The surface covered by the nanobody was a largely helical patch of an ImmA/IrrE family metallo-endopeptidase from Corynebacterium, where leucine and methionine side chains lay among polar neighbours. All structures and binding effects described here were computed, and however plausible, none was measured.

The target sequence was: MTNDDLHQLADQLGVTITTHDRGPKGWYHHHTRTISLRSDLRAANYRCTLAHELGHALAGDVPTGIAHFDQRAERAADMTAANMLISHAEYAAAEALYGAHPGAIARELGVTTHILAVWRDTYERQRT

The starting nanobody sequence was: QVQLVESGGGLVQAGGSLRLSCAASGSDLPLAIMGWYRQAPGKQRELVAAINLMGSTNYADSVKGRFTISRGNAKNTVYLQMNSLSVEDTAVYYCAATRLFSPDVLLPRSDVDYWGQGTQVTVSS

Backbone model:
């Protein structure tokens, strides 16, 4: 999905996107249906952060303050972001072009190496 | 509490048409993928069709060209237009939904978060 596709998804969810200057890369507040993205995010960081916060929006996530549940919600948001941003066909094409080099593949796909790793872990579990 | 409610099932002659409806209640946000599964007697439940929030669709090979899934104007509403029905389409049809978005409209049974109660479709020869 492109940045325009991610913004269209936010619109269909009734989610407002805004910015902030300091702190974490992004957050989602379910009560106000608002995503905020740090204003210095570029390229892959912007894409991956927006997709991650959309993962929270799709799940209707509210922080619990309990580490176990909040960590599970973060993992689920990362998995959702990976599914939005990486297809099997796109990964296979990039791997064929650059080999099994995570940095090169992530750069080709326009994602962070973290999101690529999440995608690969999810894909391996589904195949086993 | 999200609930999926199907309607539009019934008895129809072979070659006929039916339109199934599914509406979700209890969700403040649109569901990422909605679709239809069916289960014929003695068979496993199978995916029929699915649609995501972006309007992309996925169809089982057995229904391509005959069935059309669409999103309604109302939030969390989907329709299944079933044309050229045959006795092999006789089944209980289940609305299914997930919060897990997929651009490729993947709705494996393990990813289904919500199931409808099912509606019977019976095609007579």

Residues were numbered sequentially along each chain, without an antibody scheme. The binder initially met the target through Leu29 and Pro30 in CDR1, Leu53 and Met54 in CDR2, and Arg99, Leu100, Phe101 and Pro103 in CDR3. Each candidate was compared with the baseline, the best design up to that point.

The first candidate carried leucine in place of Phe101, whose ring rested against target Met1, Leu9 and Met84. The predicted effect was strongly negative. No reliable binding arrangement emerged, possibly because leucine, although hydrophobic, offered less surface to this patch than a broad aromatic ring.

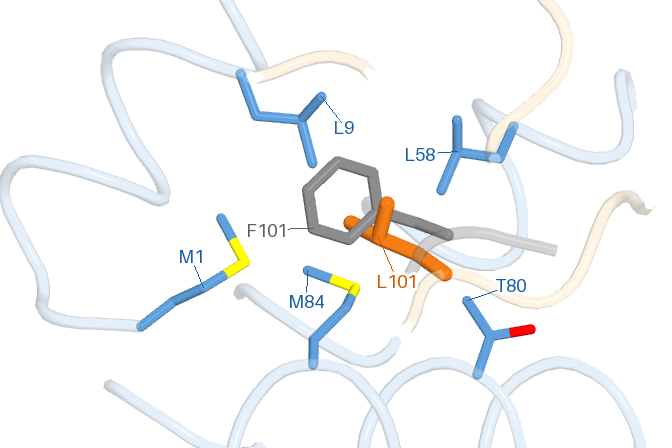
Leucine (orange) in place of binder Phe101 (gray), with target Met1, Leu9, Leu58, Thr80 and Met84 in blue. Dashes in these pictures mark polar contacts in a single prediction; the text goes by what most predictions agree on, which may be fewer bonds.

Tryptophan in place of Arg99 altered a CDR3 residue that lay against target Ala59. This mutation had a large negative predicted effect, and the binder could not be placed with confidence. A rigid indole may have been hard to accommodate where arginine could bend.

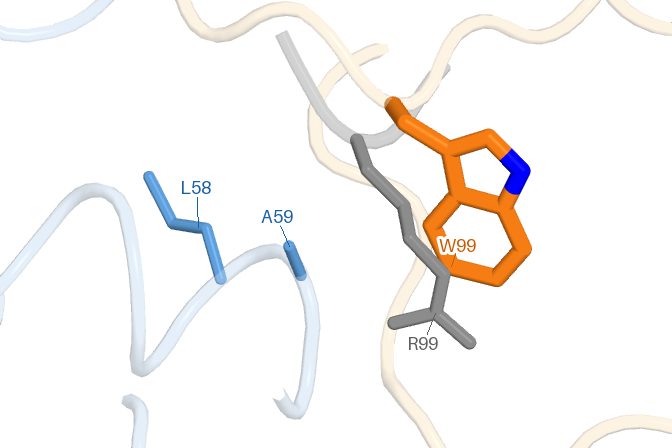
Tryptophan in place of binder Arg99, beside target Leu58 and Ala59.

Another candidate put arginine in place of Phe101, the ring contacting target Met1, Leu9 and Met84. The predicted effect was sharply negative, with no dependable model of the complex. Burying a charge among these nonpolar side chains would probably have been costly.

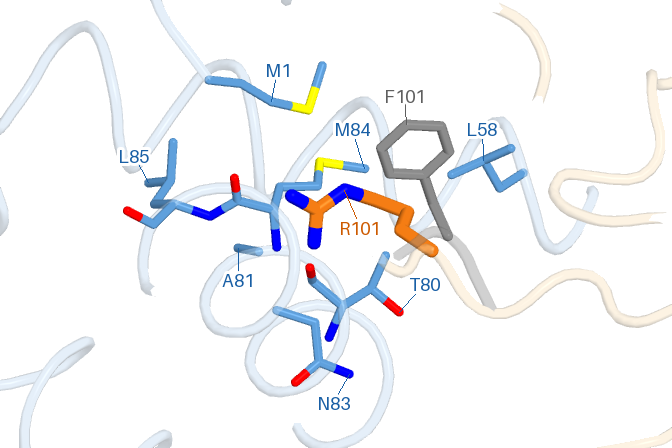
Arginine in place of binder Phe101, overlaid on the earlier pose, with target residues including Met1, Leu58 and Met84.

Serine in place of Arg99 shortened the side chain next to target Ala59. The predicted effect was about neutral, and arginine was retained. Serine only grazed target Leu58, suggesting that neither length nor positive charge was essential here.

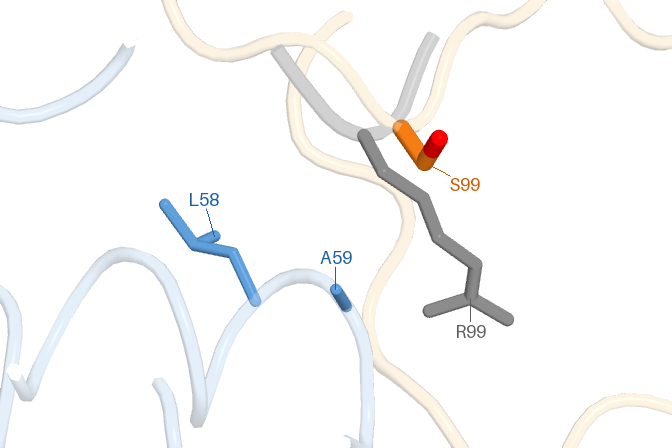
Serine in place of binder Arg99, with target Leu58 and Ala59.

In CDR1, serine was tried in place of Asp28, which made only glancing contact with target Arg33. Predicted binding was essentially unchanged, so aspartate stayed. Serine formed a hydrogen bond to target His30 and a backbone-mediated one to Arg33, but these apparently offered no net advantage over an acidic group near the arginine.

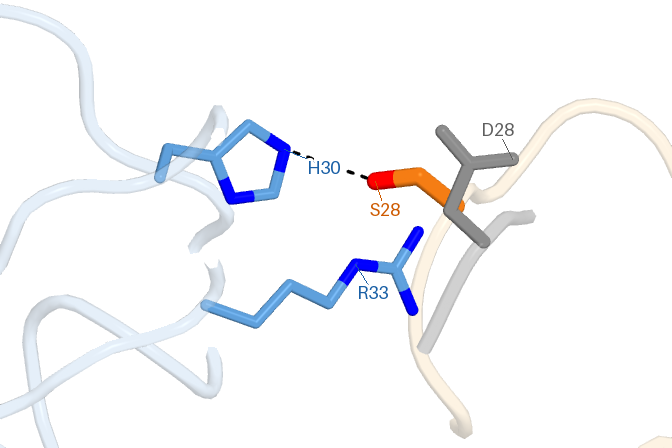
Serine in place of binder Asp28, with target His30 and Arg33.

The adjacent position received threonine in place of Leu29, which had leaned on target His30. The predicted effect was positive, and Thr29 entered the baseline. Threonine made a hydrogen bond to the backbone of target Leu58, so a small polar side chain may have anchored CDR1 more precisely than leucine had.

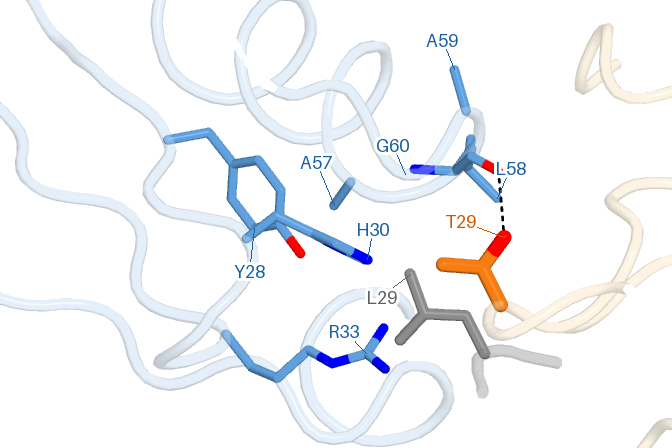
Threonine in place of binder Leu29, with target residues including His30, Arg33 and Leu58.

With Thr29 present, leucine was again put in place of Phe101, which now touched target Met1, Leu9, Leu58 and Met84. Here the predicted effect was negative. Leucine reached the same partners, but binder Met54 lost contact with target Asp5. The aromatic ring, favored in both backgrounds and therefore kept, probably filled the site more completely.

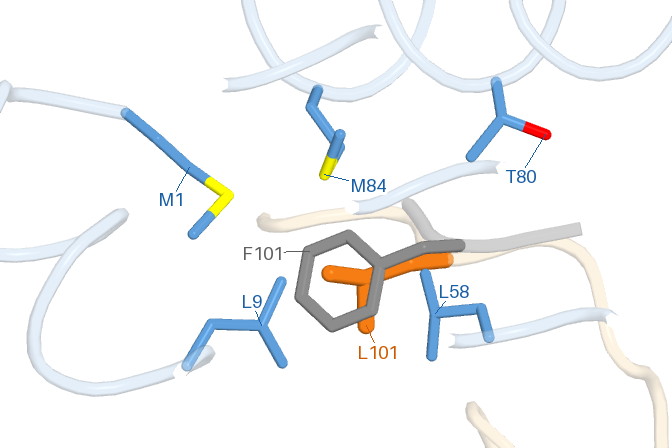
Leucine in place of binder Phe101, among target Met1, Leu9, Leu58, Thr80 and Met84.

Isoleucine in place of Leu53 reshaped a CDR2 side chain lying against target Leu9 and Leu13. This exchange had a negative predicted effect. Isoleucine kept both partners, yet binder Met54 lost target Met1 and binder Phe101 lost target Leu9. Branching closer to the backbone may have shifted the surrounding packing.

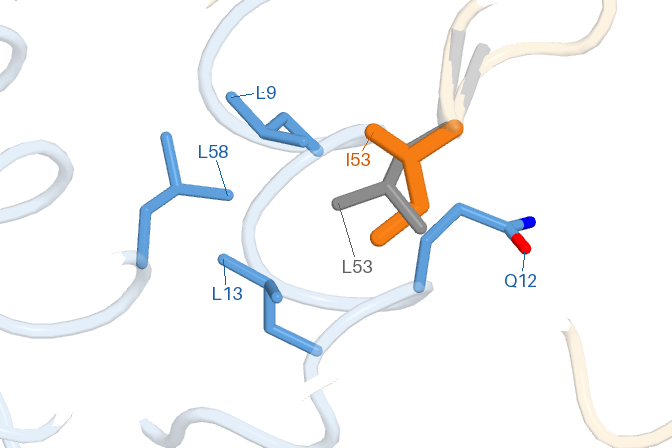
Isoleucine in place of binder Leu53, with target Leu9, Gln12, Leu13 and Leu58.

The next candidate had asparagine in place of Met54, which stretched across target Met1, Asp5, Gln8 and Leu9. Its predicted effect was negative. Only the contact with Gln8 survived, presumably because the shorter, polar amide lacked methionine's reach and hydrophobic surface.

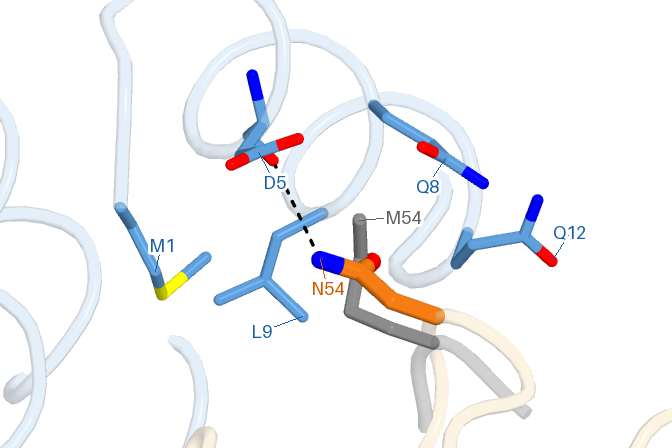
Asparagine in place of binder Met54, with target Met1, Asp5, Gln8, Leu9 and Gln12.

Tryptophan in place of Leu53 enlarged the residue facing target Leu9 and Leu13. A strongly negative predicted effect followed, and the binder's position became uncertain. The indole was perhaps too large for a space that already appeared sensitive to shape.

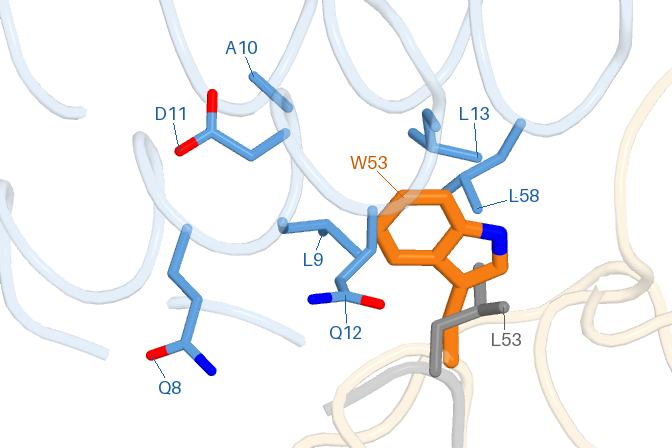
Tryptophan in place of binder Leu53, overlaid on the earlier pose, with target residues including Leu9, Gln12 and Leu13.

Alanine in place of Met54 left a methyl group where the side chain had met target Met1, Asp5, Gln8 and Leu9. The predicted effect was large and negative, and no convincing complex was obtained. Together with the asparagine result, this suggested that the site needed a long, nonpolar side chain.

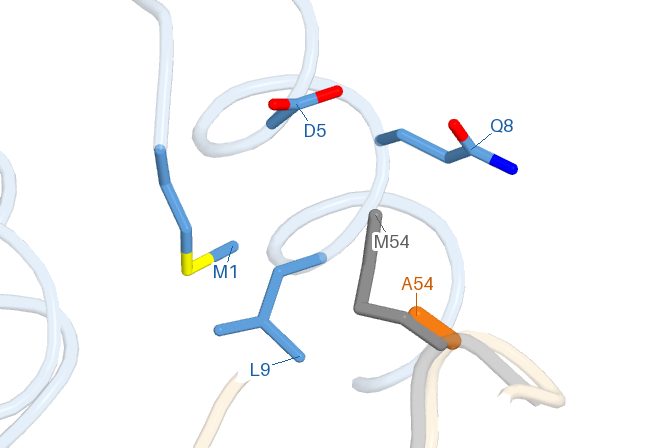
Alanine in place of binder Met54, with target Met1, Asp5, Gln8 and Leu9.

In CDR3, threonine was introduced in place of Pro103, which sat against target Met1 and Met84. The mutation's predicted effect was positive, and Thr103 joined Thr29 in the baseline. Threonine contacted target Met84 and Ser87, while its backbone formed a hydrogen bond with that of target Asn83. Proline has no amide hydrogen and restricts the main chain, so replacing it may have allowed this pairing.

The interface also shifted elsewhere. Binder Asp104 gained contact with target Ser87 and a hydrogen bond to the backbone of target His88. Binder Leu53 left target Leu13 and gained a backbone hydrogen bond with target Gln12, which lost its bond to binder Lys75. The benefit may thus have extended beyond the mutated residue.

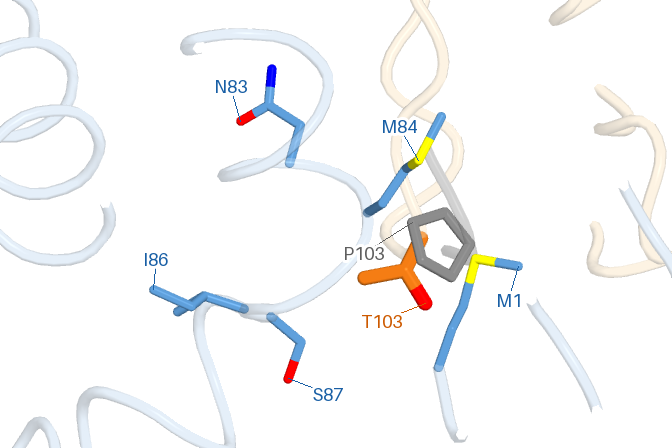
Threonine in place of binder Pro103, with target Met1, Asn83, Met84, Ile86 and Ser87.

Farther along CDR3, serine was tested in place of Leu106, which only brushed target His88. The predicted effect proved negative, and serine made no consistent contact with the target. The loss of so faint a contact did not readily explain the result.

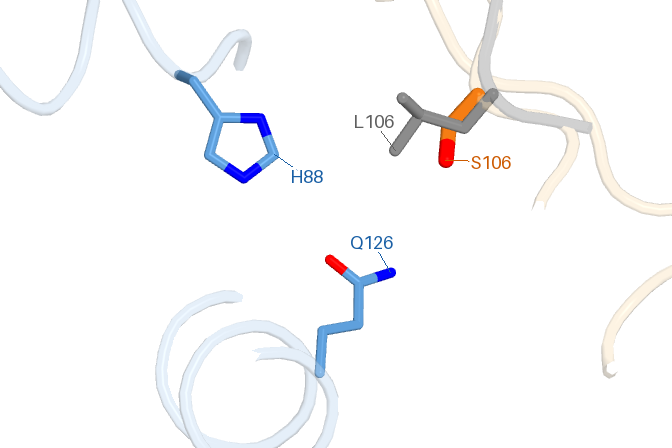
Serine in place of binder Leu106, with target His88 and Gln126.

Glutamate in place of Asp104 lengthened a residue that touched target Ser87 and hydrogen-bonded to both the backbone and side chain of target His88. For this candidate the predicted effect was negative. Glutamate scarcely reached His88, binder Thr103 lost its bond to target Asn83 and its contact with Ser87, and binder Leu53 lost its bond to target Gln12. Contacts returned between binder Leu53 and target Leu13, and between binder position 103 and target Met1. The extra methylene seemed to have undone much of the arrangement that came with Thr103.

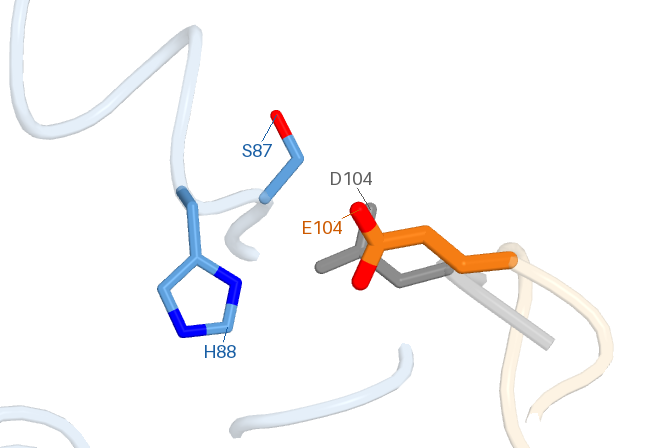
Glutamate in place of binder Asp104, with target Ser87 and His88.

Aspartate in place of Ser102 added a charge to a CDR3 position resting against target Asn83. The predicted effect was positive, and the mutation was carried forward. Aspartate kept the same partner, while binder Thr29 gained packing against target Leu58. A subtle adjustment of the loop was possible, but the local contacts gave no clear reason for the gain.

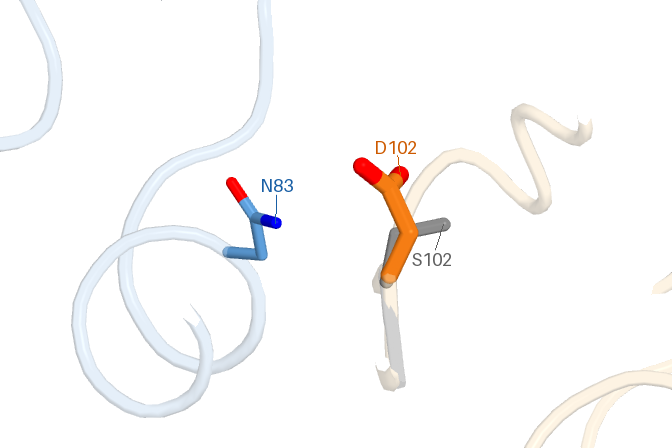
Aspartate in place of binder Ser102, beside target Asn83.

The best design overall combined threonine in place of Leu29, aspartate in place of Ser102 and threonine in place of Pro103. Relative to the start, their joint predicted effect was strongly positive, although confidence in the modelled interface was moderate.

Its sequence was: QVQLVESGGGLVQAGGSLRLSCAASGSDTPLAIMGWYRQAPGKQRELVAAINLMGSTNYADSVKGRFTISRGNAKNTVYLQMNSLSVEDTAVYYCAATRLFDTDVLLPRSDVDYWGQGTQVTVSS

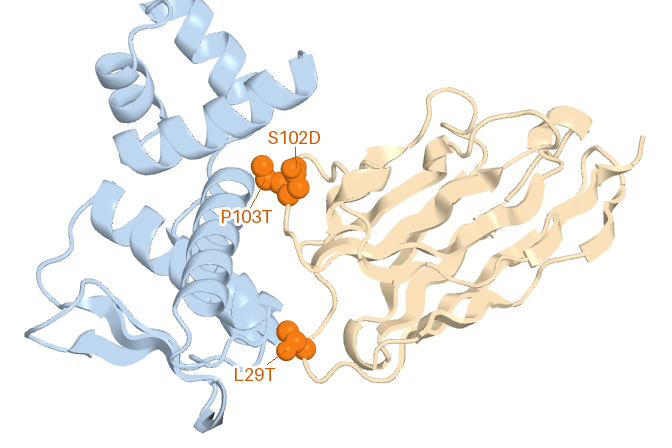
The final complex, with the target in pale blue, the binder in pale orange and the side chains of binder Thr29, Asp102 and Thr103 as orange spheres.

The predictions favored a binder with a closely fitted hydrophobic centre: aromatic Phe101 against target Met1, Leu9 and Met84, long and flexible Met54 along the target's N-terminal residues, and Leu53 against target Leu9. Around that centre they favored short polar side chains, with binder Thr29 at target Leu58, binder Asp102 and Thr103 at target Asn83, and binder Asp104 at target Ser87 and His88. Binder positions 28 and 99 each tolerated serine in the starting design, although in the final model Asp28 formed a salt bridge with target Arg33 and Arg99 bonded to the backbone of target Leu58.

The binder changes that the predictions disfavored were tryptophan at 53 or 99, leucine or arginine at 101, shorter side chains at 54 and serine at 106. Even isoleucine at 53 and glutamate at 104 were predicted to weaken binding, suggesting that this surface called for the proper shape and length as well as the proper chemistry.